# Designing a nanobody against a bacterial family 2 glycosyltransferase

Target sequence: MMKNQPLVSIITPFLNTETFIREAIESVLIQSYENWELLLVDDGSTDGSTAIAQEYASLYPEKVHYLDHDGHQNCGKSTSRNLGISKAKGKYIAFLDADDVFLPQKLEQQVAILESQPETGTGYGAHSTLA

Starting nanobody (VHH): QVQLQESGGGLVQAGGSLRLSCAASGRTLSGYIMGWFRQAPGKEREFVAAITWGGSVTYDADSVKGRFAISRDNAKNTVYLQMNSLKPEDTAVYYCAAQKNPGLVSPSGRYDYWGQGTQVTVSS

Backbone model:
């Protein structure tokens, strides 16, 4: 049942998404695939987004991680994704925008697809990216 | 240690409604995913519904979808199950359950704490 369950690093950059980010985070908490980590990368938010992300990191410290740029700066979405990638420990990378959600079987289905294929080495730092 | 206590069960006619409550004591349920399960005589325990800590995501079993709604009030440390359009096959002991460890949310997921159950009986 739990065999061949590689770690998935989910990267969620966010900026001023206080009305959406809670649902995005909670869509990860309910994934049928259990071996994930969530990296919430704050891109200099000035609304309640930071407090929400920090709340979940405090509640789930083994799986949910809050990341910030030096000085709480707005560095842009691509730079925030790269910060998340640099801290990711998973075999696979998944991106989740802070205003979006994963369906409950998202990770399970995507990992099953990639595990059924010859390894192609698509990720930076030996990661492969989920669709 | 967390203790979960269900209430609101009873006898109801088919087509009726009940609202179950699950009050927690001993500690707050911060970060817990809450679920409802049920077990009819001679059957395995089955999943009914679950709700995330923030309440943004809920799951319902297919057998109750559109009829039952889970909710929670974190300030009262309480979880609810609103049961509408009840059928005789909904007759069971209903259990509240709590799980802290995300990534195990499923009908067969591991729940750390369980209530003692409340009987719901739906007559035809």
């Amino acid at each position: 049942m739990m065999k061949n369950q590689p770690l998935v690093s989910i990267i969620t950059p966010f900026l001023n998404t206080e009305t959406f980010i809670r649902e995005a985070i909670e869509s990860v908490l309910i994934q049928s695939y259990e071996n994930w980590e969530l990296l919430l990368v704050d891109d200099g938010s000035t609304d309640g987004s930071t407090a929400i992300a920090q709340e979940y990191a405090s509640l789930y410290p083994e799986k949910v991680h809050y990341l910030d740029h030096d000085g709480h700066q707005n560095c842009g979405k691509s730079t925030s994704r790269n910060l998340g990638i640099s801290k990711a420990k998973g075999k696979y990378i998944a991106f989740l925008d802070a205003d979006d959600v994963f369906l409950p079987q998202k990770l399970e289905q995507q990992v099953a697809i990639l595990e059924s294929q010859p390894e192609t080495g698509t990720g930076y730092g030996a990661h492969s990216t989920l669709a | 240690q967390v203790q979960l206590q269900e209430s609101g069960g009873g006898l109801v006619q088919a087509g009726g409604s009940l609202r179950l409550s699950c009050a927690a004591s001993g500690r707050t349920l911060s970060g817990y995913i809450m679920g409802w399960f049920r077990q009819a005589p001679g059957k395995e325990r089955e999943f009914v519904a679950a709700i995330t800590w923030g309440g943004s995501v809920t799951y319902d079993a297919d057998s109750v979808k559109g009829r039952f709604a889970i909710s929670r009030d974190n300030a009262k440390n309480t979880v609810y199950l609103q049961m509408n359009s009840l059928k005789p096959e909904d007759t069971a002991v209903y259990y509240c359950a709590a799980q802290k460890n995300p990534g195990l949310v499923s009908p067969s997921g591991r729940y750390d704490y369980w209530g003692q159950g409340t009987q719901v009986t739906v007559s035809s």

The target is a bacterial glycosyltransferase family 2 protein, or possibly one domain of it. The site spans two of its helical stretches, from Arg22 to Ile30 and from Glu55 to Leu59, along with neighboring loops and Trp36 on a strand. Both chains are numbered sequentially, with no antibody numbering scheme. Residues belong to the nanobody unless identified as the target's.

In the starting design, CDR2 gathers around target Glu26, while its Trp53 reaches target Glu55, Tyr56 and Leu59. The backbone of Gly31 in CDR1 hydrogen-bonds to target Tyr60. CDR3 contributes nonpolar contacts through Pro102, Leu104 and Val105.

All structures and effects described here come from computation, and none has been measured in an experiment. Each variant is built on the working design, the best one so far, and compared with it.

## 1. G31H and V105M

Together, G31H in CDR1 and V105M in CDR3 are predicted to destabilize the complex greatly. Gly31 offers a backbone hydrogen bond to target Tyr60, and Val105 rests against target Ile30. The variant has no reliable modelled pose, so its contacts are unknown. Either larger side chain might crowd the interface, and both are dropped.

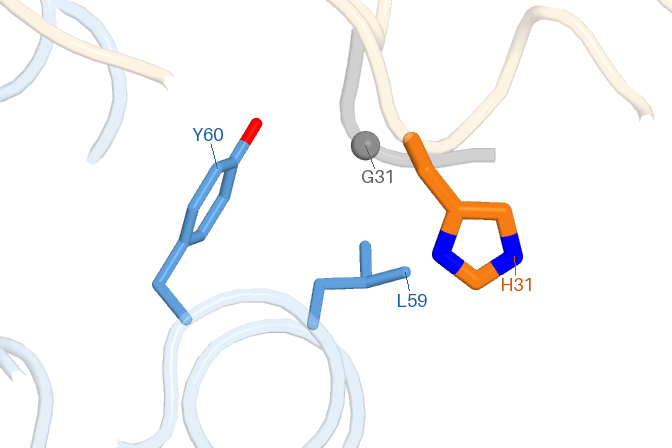
G31H overlaid on the earlier pose near target Leu59 and Tyr60, with the old side chain in gray, the new one in orange and target residues in blue. Each close-up shows one of several predicted models, with close polar atoms joined by dashes; a bond that most other predictions lack is treated as absent in the text.

## 2. T52S and P107S

Combining T52S in CDR2 with P107S in CDR3 gives a large predicted destabilization. Thr52 both hydrogen-bonds to target Glu26 and packs against it, whereas Pro107 makes no lasting target contact. The variant cannot be placed with confidence. Losing threonine's methyl group could weaken packing, and losing proline could loosen CDR3, but the pair does not separate these possibilities. Neither change is kept.

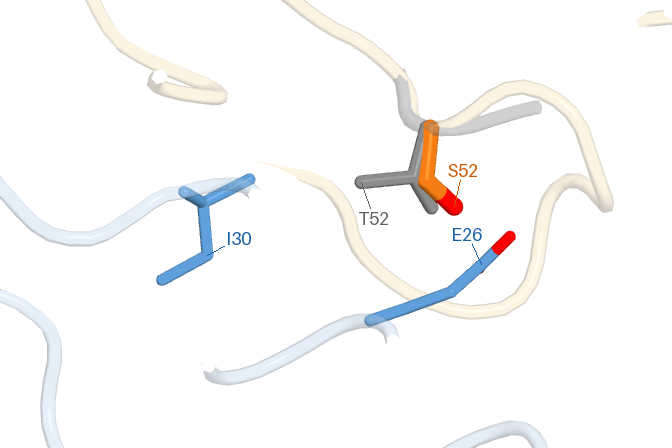
T52S overlaid on the earlier pose beside target Glu26 and Ile30.

## 3. G55N

On its own, G55N in CDR2 is predicted to destabilize the complex severely. Gly55 hydrogen-bonds to target Glu26 through its backbone, and no dependable pose emerges with asparagine. The amide side chain may be hard to accommodate in this turn, although no contacts are available to show it. The working design is unchanged.

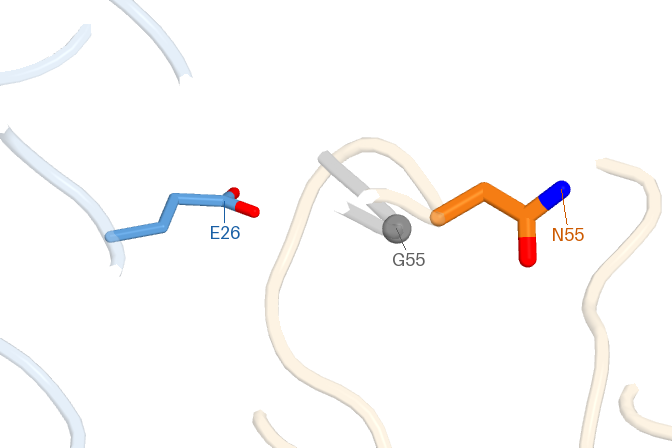
G55N superimposed on the earlier pose next to target Glu26.

## 4. P102M

The CDR3 change P102M is expected to make the complex far less stable. Pro102 nestles against target Leu29, Trp36, Tyr60 and Lys63, and the methionine variant has no well-defined placement. Both residues are nonpolar, so the likely lesson concerns shape: a compact ring that also restrains the backbone seems to suit this patch better than a long, flexible chain. Proline stays.

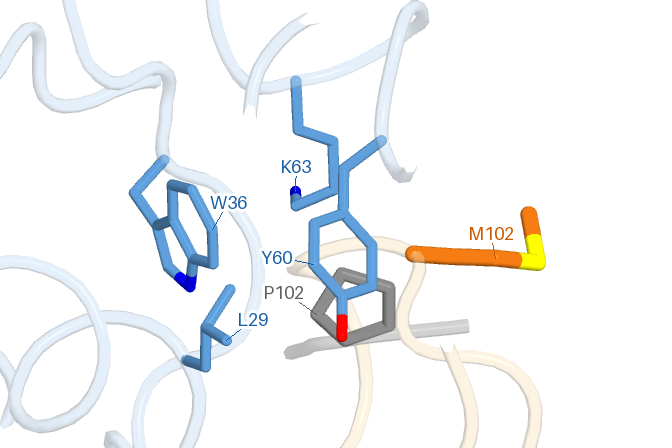
P102M overlaid on the earlier pose among target Leu29, Trp36, Tyr60 and Lys63.

## 5. G55S and Y59A

The CDR2 pair G55S and Y59A is predicted to stabilize the complex greatly. Ser55 only grazes target Glu26, where glycine made a backbone hydrogen bond. Ala59 gives up tyrosine's packing against target Ile30 and Pro104. Elsewhere, Leu104 gains contact with target Ser32.

These contacts do not readily explain the improvement. Removing a bulky ring may let the loops settle differently, but neither change is tested alone, so credit goes to the pair. Both enter the working design.

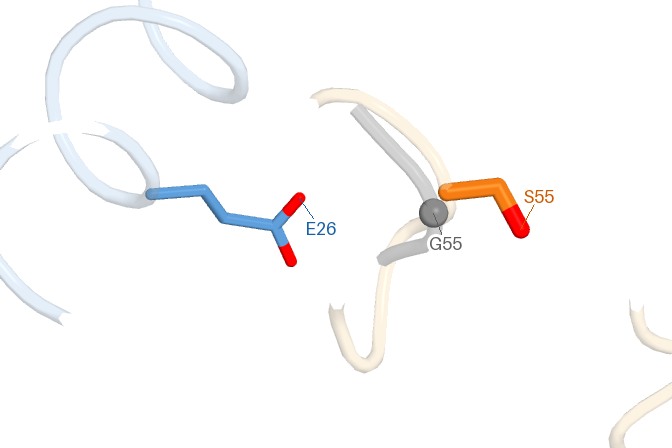
G55S beside target Glu26.

## 6. S55Q and L104F

A large loss of predicted stability follows from S55Q in CDR2 with L104F in CDR3. Gln55 restores the backbone hydrogen bond to target Glu26. Phe104 lies against target Glu34, whereas leucine met target Ser32, and the working design's salt bridge from Arg110 to target Glu34 disappears. The ring may displace that charge pair, though glutamine could also contribute to the loss. Both changes are discarded.

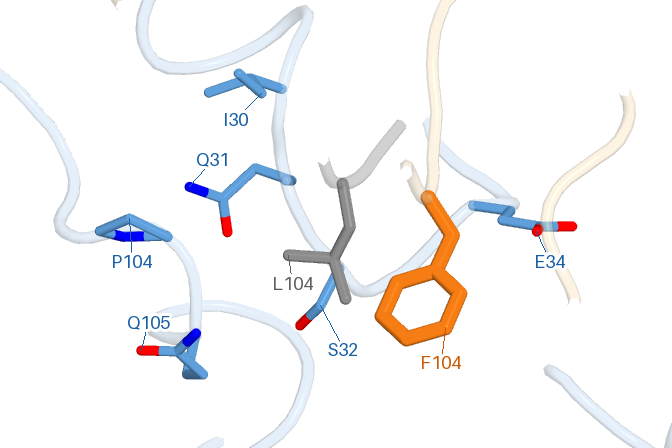
L104F near target Ile30, Ser32 and Glu34.

## 7. G54F

With G54F in CDR2, the complex is predicted to be strongly destabilized. The backbone of Gly54 hydrogen-bonds to target Glu26, and the variant yields no trustworthy pose. Glycine permits close approach and unusual backbone angles, either of which a phenyl ring could prevent. Gly54 is retained.

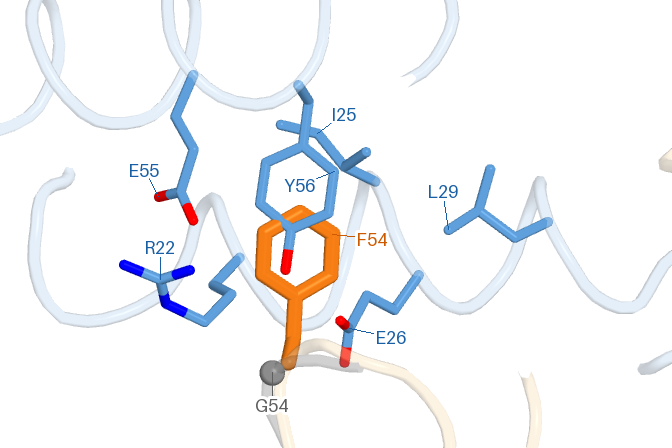
G54F overlaid on the earlier pose near target Arg22, Glu26, Leu29 and Tyr56.

## 8. R110K

R110K, in CDR3, is predicted to destabilize the complex substantially. Arg110 forms a salt bridge with target Glu34, while lysine holds no steady contact with the target. Positive charge alone appears insufficient. Arginine reaches farther, and its flat guanidinium group can engage both oxygens of a carboxylate. It remains in the working design.

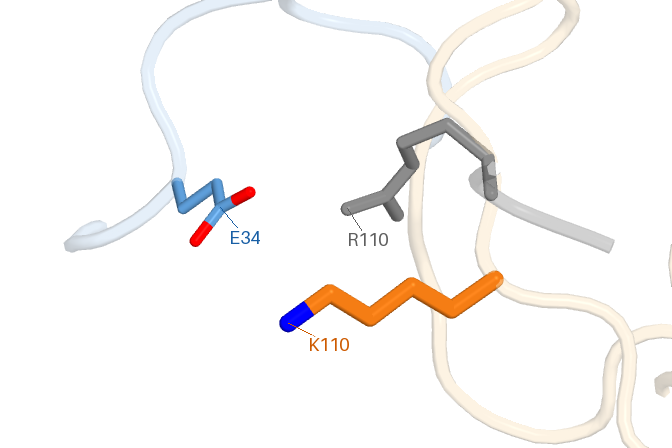
R110K near target Glu34.

## 9. G103Y

Predicted stability falls sharply with G103Y in CDR3. Gly103 makes a backbone-to-backbone hydrogen bond with target Leu29. Tyrosine instead packs against target Glu34, and Val105 loses its contact with target Ile30. The ring probably shifts the loop off the end of the helix, at a cost its new contact cannot repay. Glycine stays.

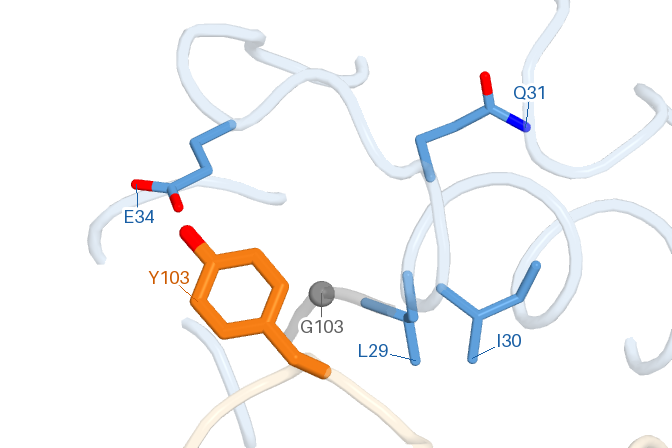
G103Y among target Leu29, Ile30, Gln31 and Glu34.

## 10. S56G

S56G in CDR2 leaves the modelled complex much less stable. Ser56 packs against target Arg22, Glu23 and Glu26, and hydrogen-bonds to that last residue through both backbone and side chain. With glycine, the pose is uncertain. The change removes the hydroxyl and the beta carbon while freeing the backbone, and this variant cannot tell which matters. It is set aside.

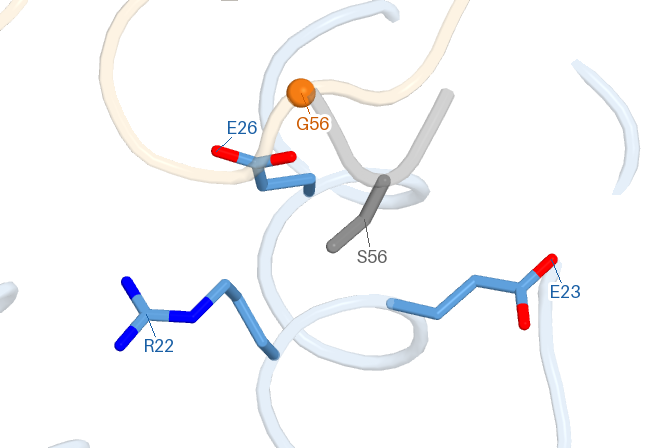
S56G superimposed on the earlier pose by target Arg22, Glu23 and Glu26.

## 11. S30L and L104W

Pairing S30L in CDR1 with L104W in CDR3 is predicted to destabilize the complex heavily. Ser30 just brushes target Leu59, and Leu104 sits against target Ser32. No convincing pose is found for the variant. Added bulk at either position could be responsible, and neither change is carried forward.

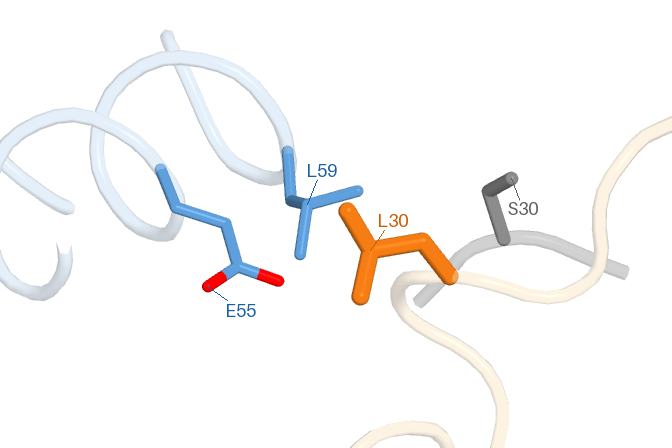
S30L overlaid on the earlier pose near target Glu55 and Leu59.

## 12. T52A and V57M

For T52A and V57M, both in CDR2, the prediction is a major destabilization. Thr52 and Val57 each pack against target Glu26, with threonine adding a hydrogen bond. The variant's placement is unreliable. Alanine cannot supply that side-chain bond, and methionine may fit poorly in valine's space, but their effects cannot be separated. Both are dropped.

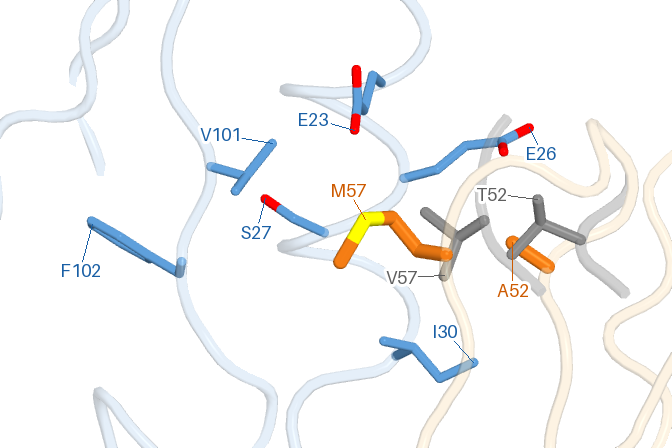
V57M and T52A near target Glu23, Glu26, Ser27 and Ile30.

## 13. S56A

The single CDR2 change S56A is predicted to stabilize the complex. Alanine keeps the packing against target Arg22, Glu23 and Glu26, as well as the backbone hydrogen bond to the last of these. Only the side-chain hydrogen bond is lost.

Read alongside S56G, this suggests that the beta carbon is what counts, for packing or for backbone restraint. The hydroxyl's bond may not repay the cost of shedding its water. Ala56 joins the working design.

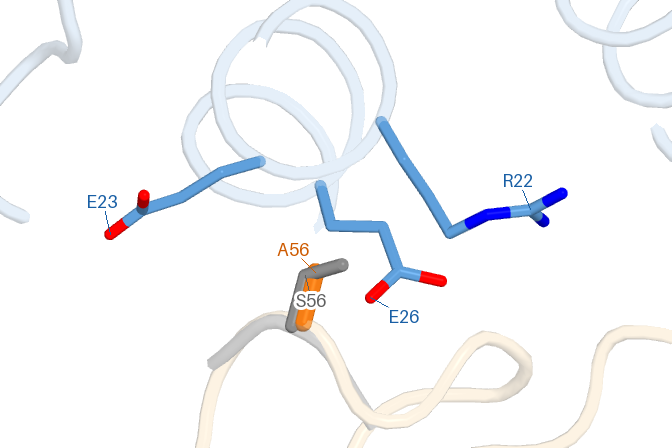
S56A against target Arg22, Glu23 and Glu26.

## 14. S30W

Introducing S30W in CDR1 is expected to destabilize the complex considerably. Serine has only a glancing contact with target Leu59, and the tryptophan variant settles into no clear pose. A lightly engaged position does not necessarily have room to spare, and the indole may simply be too large. Ser30 stays.

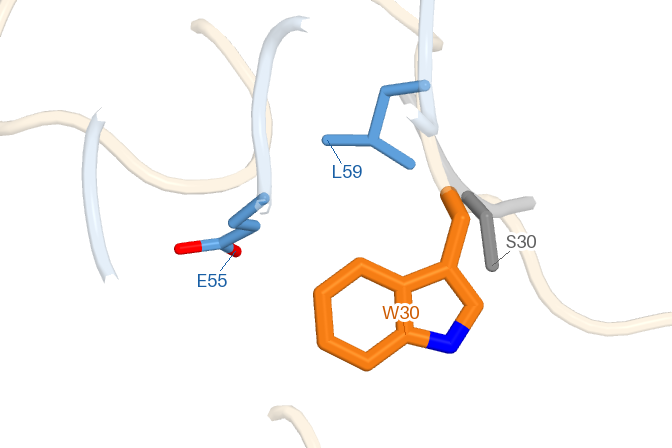
S30W overlaid on the earlier pose beside target Glu55 and Leu59.

## 15. V57I

V57I in CDR2 carries a large predicted penalty in complex stability. Isoleucine keeps valine's packing on target Glu26 and adds target Ser27, but Pro102 loses contact with target Trp36. One extra carbon may be enough to tilt the nanobody and unseat CDR3. The working design keeps valine.

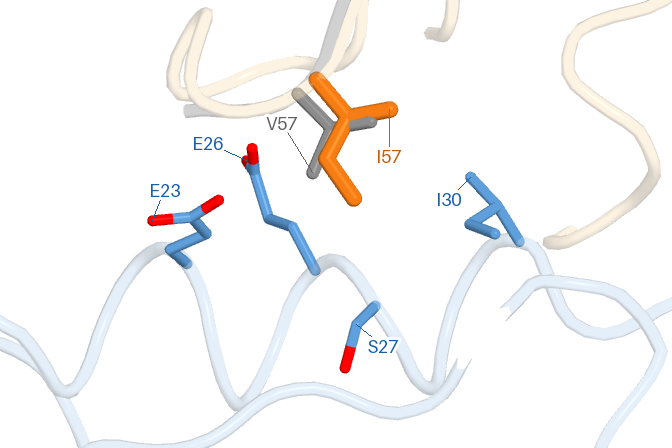
V57I beside target Glu23, Glu26, Ser27 and Ile30.

## 16. V57N

The complex is predicted to be greatly destabilized by V57N in CDR2. Valine packs against target Glu26, and no credible pose is obtained with the polar amide in its place. Taken with the isoleucine result, this suggests a position sensitive to both size and polarity. The change is not kept.

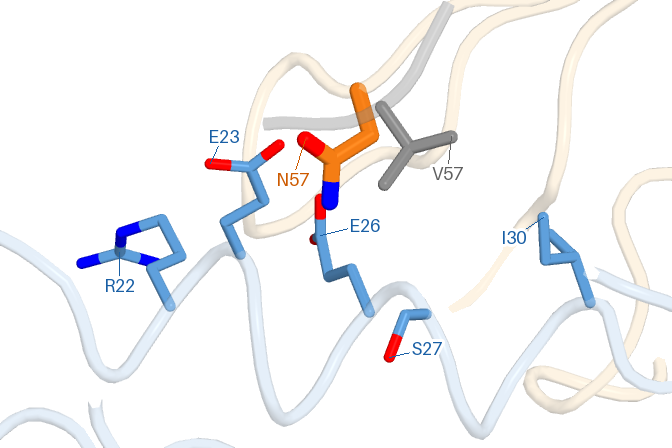
V57N superimposed on the earlier pose near target Glu23, Glu26, Ser27 and Ile30.

## 17. S30V and W53Y

Making S30V in CDR1 together with W53Y in CDR2 is predicted to destabilize the complex severely. Val30 packs against target Leu59, which serine hardly reached, and Pro102 gains contact with target Lys63. Tyr53 still meets target Leu59 but lacks tryptophan's hydrogen bond to target Glu55 and its packing on target Tyr56. Those losses are a plausible cause, though valine may share the responsibility. Neither change is adopted.

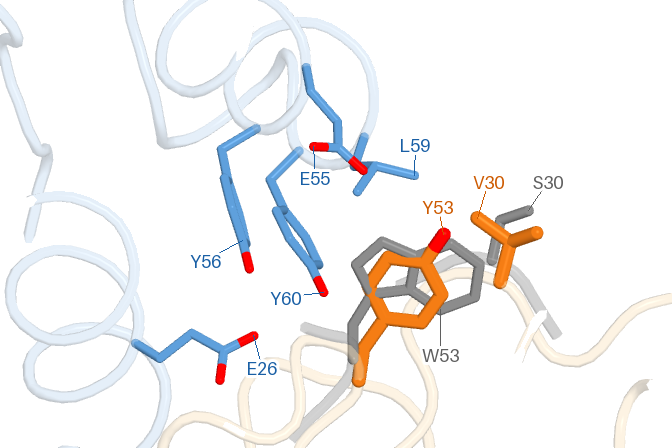
W53Y and S30V near target Glu55, Tyr56, Leu59 and Tyr60.

## The final design

The best design is variant 13, which carries G55S, S56A and Y59A. Its interface is modelled with confidence, and its complex is predicted to be far more stable than the starting one.

Final sequence: QVQLQESGGGLVQAGGSLRLSCAASGRTLSGYIMGWFRQAPGKEREFVAAITWGSAVTADADSVKGRFAISRDNAKNTVYLQMNSLKPEDTAVYYCAAQKNPGLVSPSGRYDYWGQGTQVTVSS

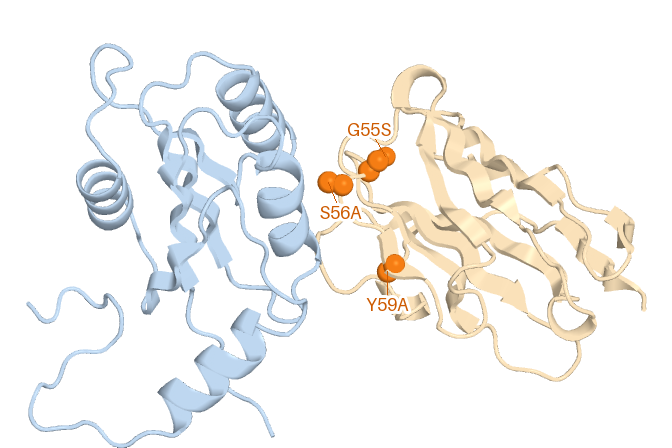
The whole final complex, with the target in pale blue, the nanobody in pale orange and the side chains that differ from the start as orange spheres.

## What this target wants from a binder

Around target Glu26, the predictions favor a compact CDR2. Thr52 supplies a hydroxyl, Gly54 and Ala56 offer backbone hydrogen bonds, and the small nonpolar side chains of Ala56 and Val57 provide packing. Ser55 and Ala59 are favored as a pair, despite making little direct contact. On the target's other helix, Trp53 combines a broad aromatic face with a hydrogen-bond donor, while Gly31 bonds to target Tyr60 just beyond it.

In CDR3, the predictions favor rigid Pro102 against target Leu29, Trp36 and Tyr60, followed by Gly103 for a close backbone approach. Aliphatic Leu104 and Val105 cover target Ser32 and Ile30, and Arg110 pairs with target Glu34.

The models argue against aromatic rings at nanobody positions 30, 54 and 103, glycine at 56, isoleucine or asparagine at 57, methionine at 102 and lysine at 110. Asparagine at 55 is also disfavored, at least with Tyr59 present. The evidence for keeping Gly31, Thr52, Trp53, Leu104 and Val105 is less direct, because each is changed only as part of a pair. Overall, the predictions favor a close fit that seats both loops together over added bulk that gains a local contact.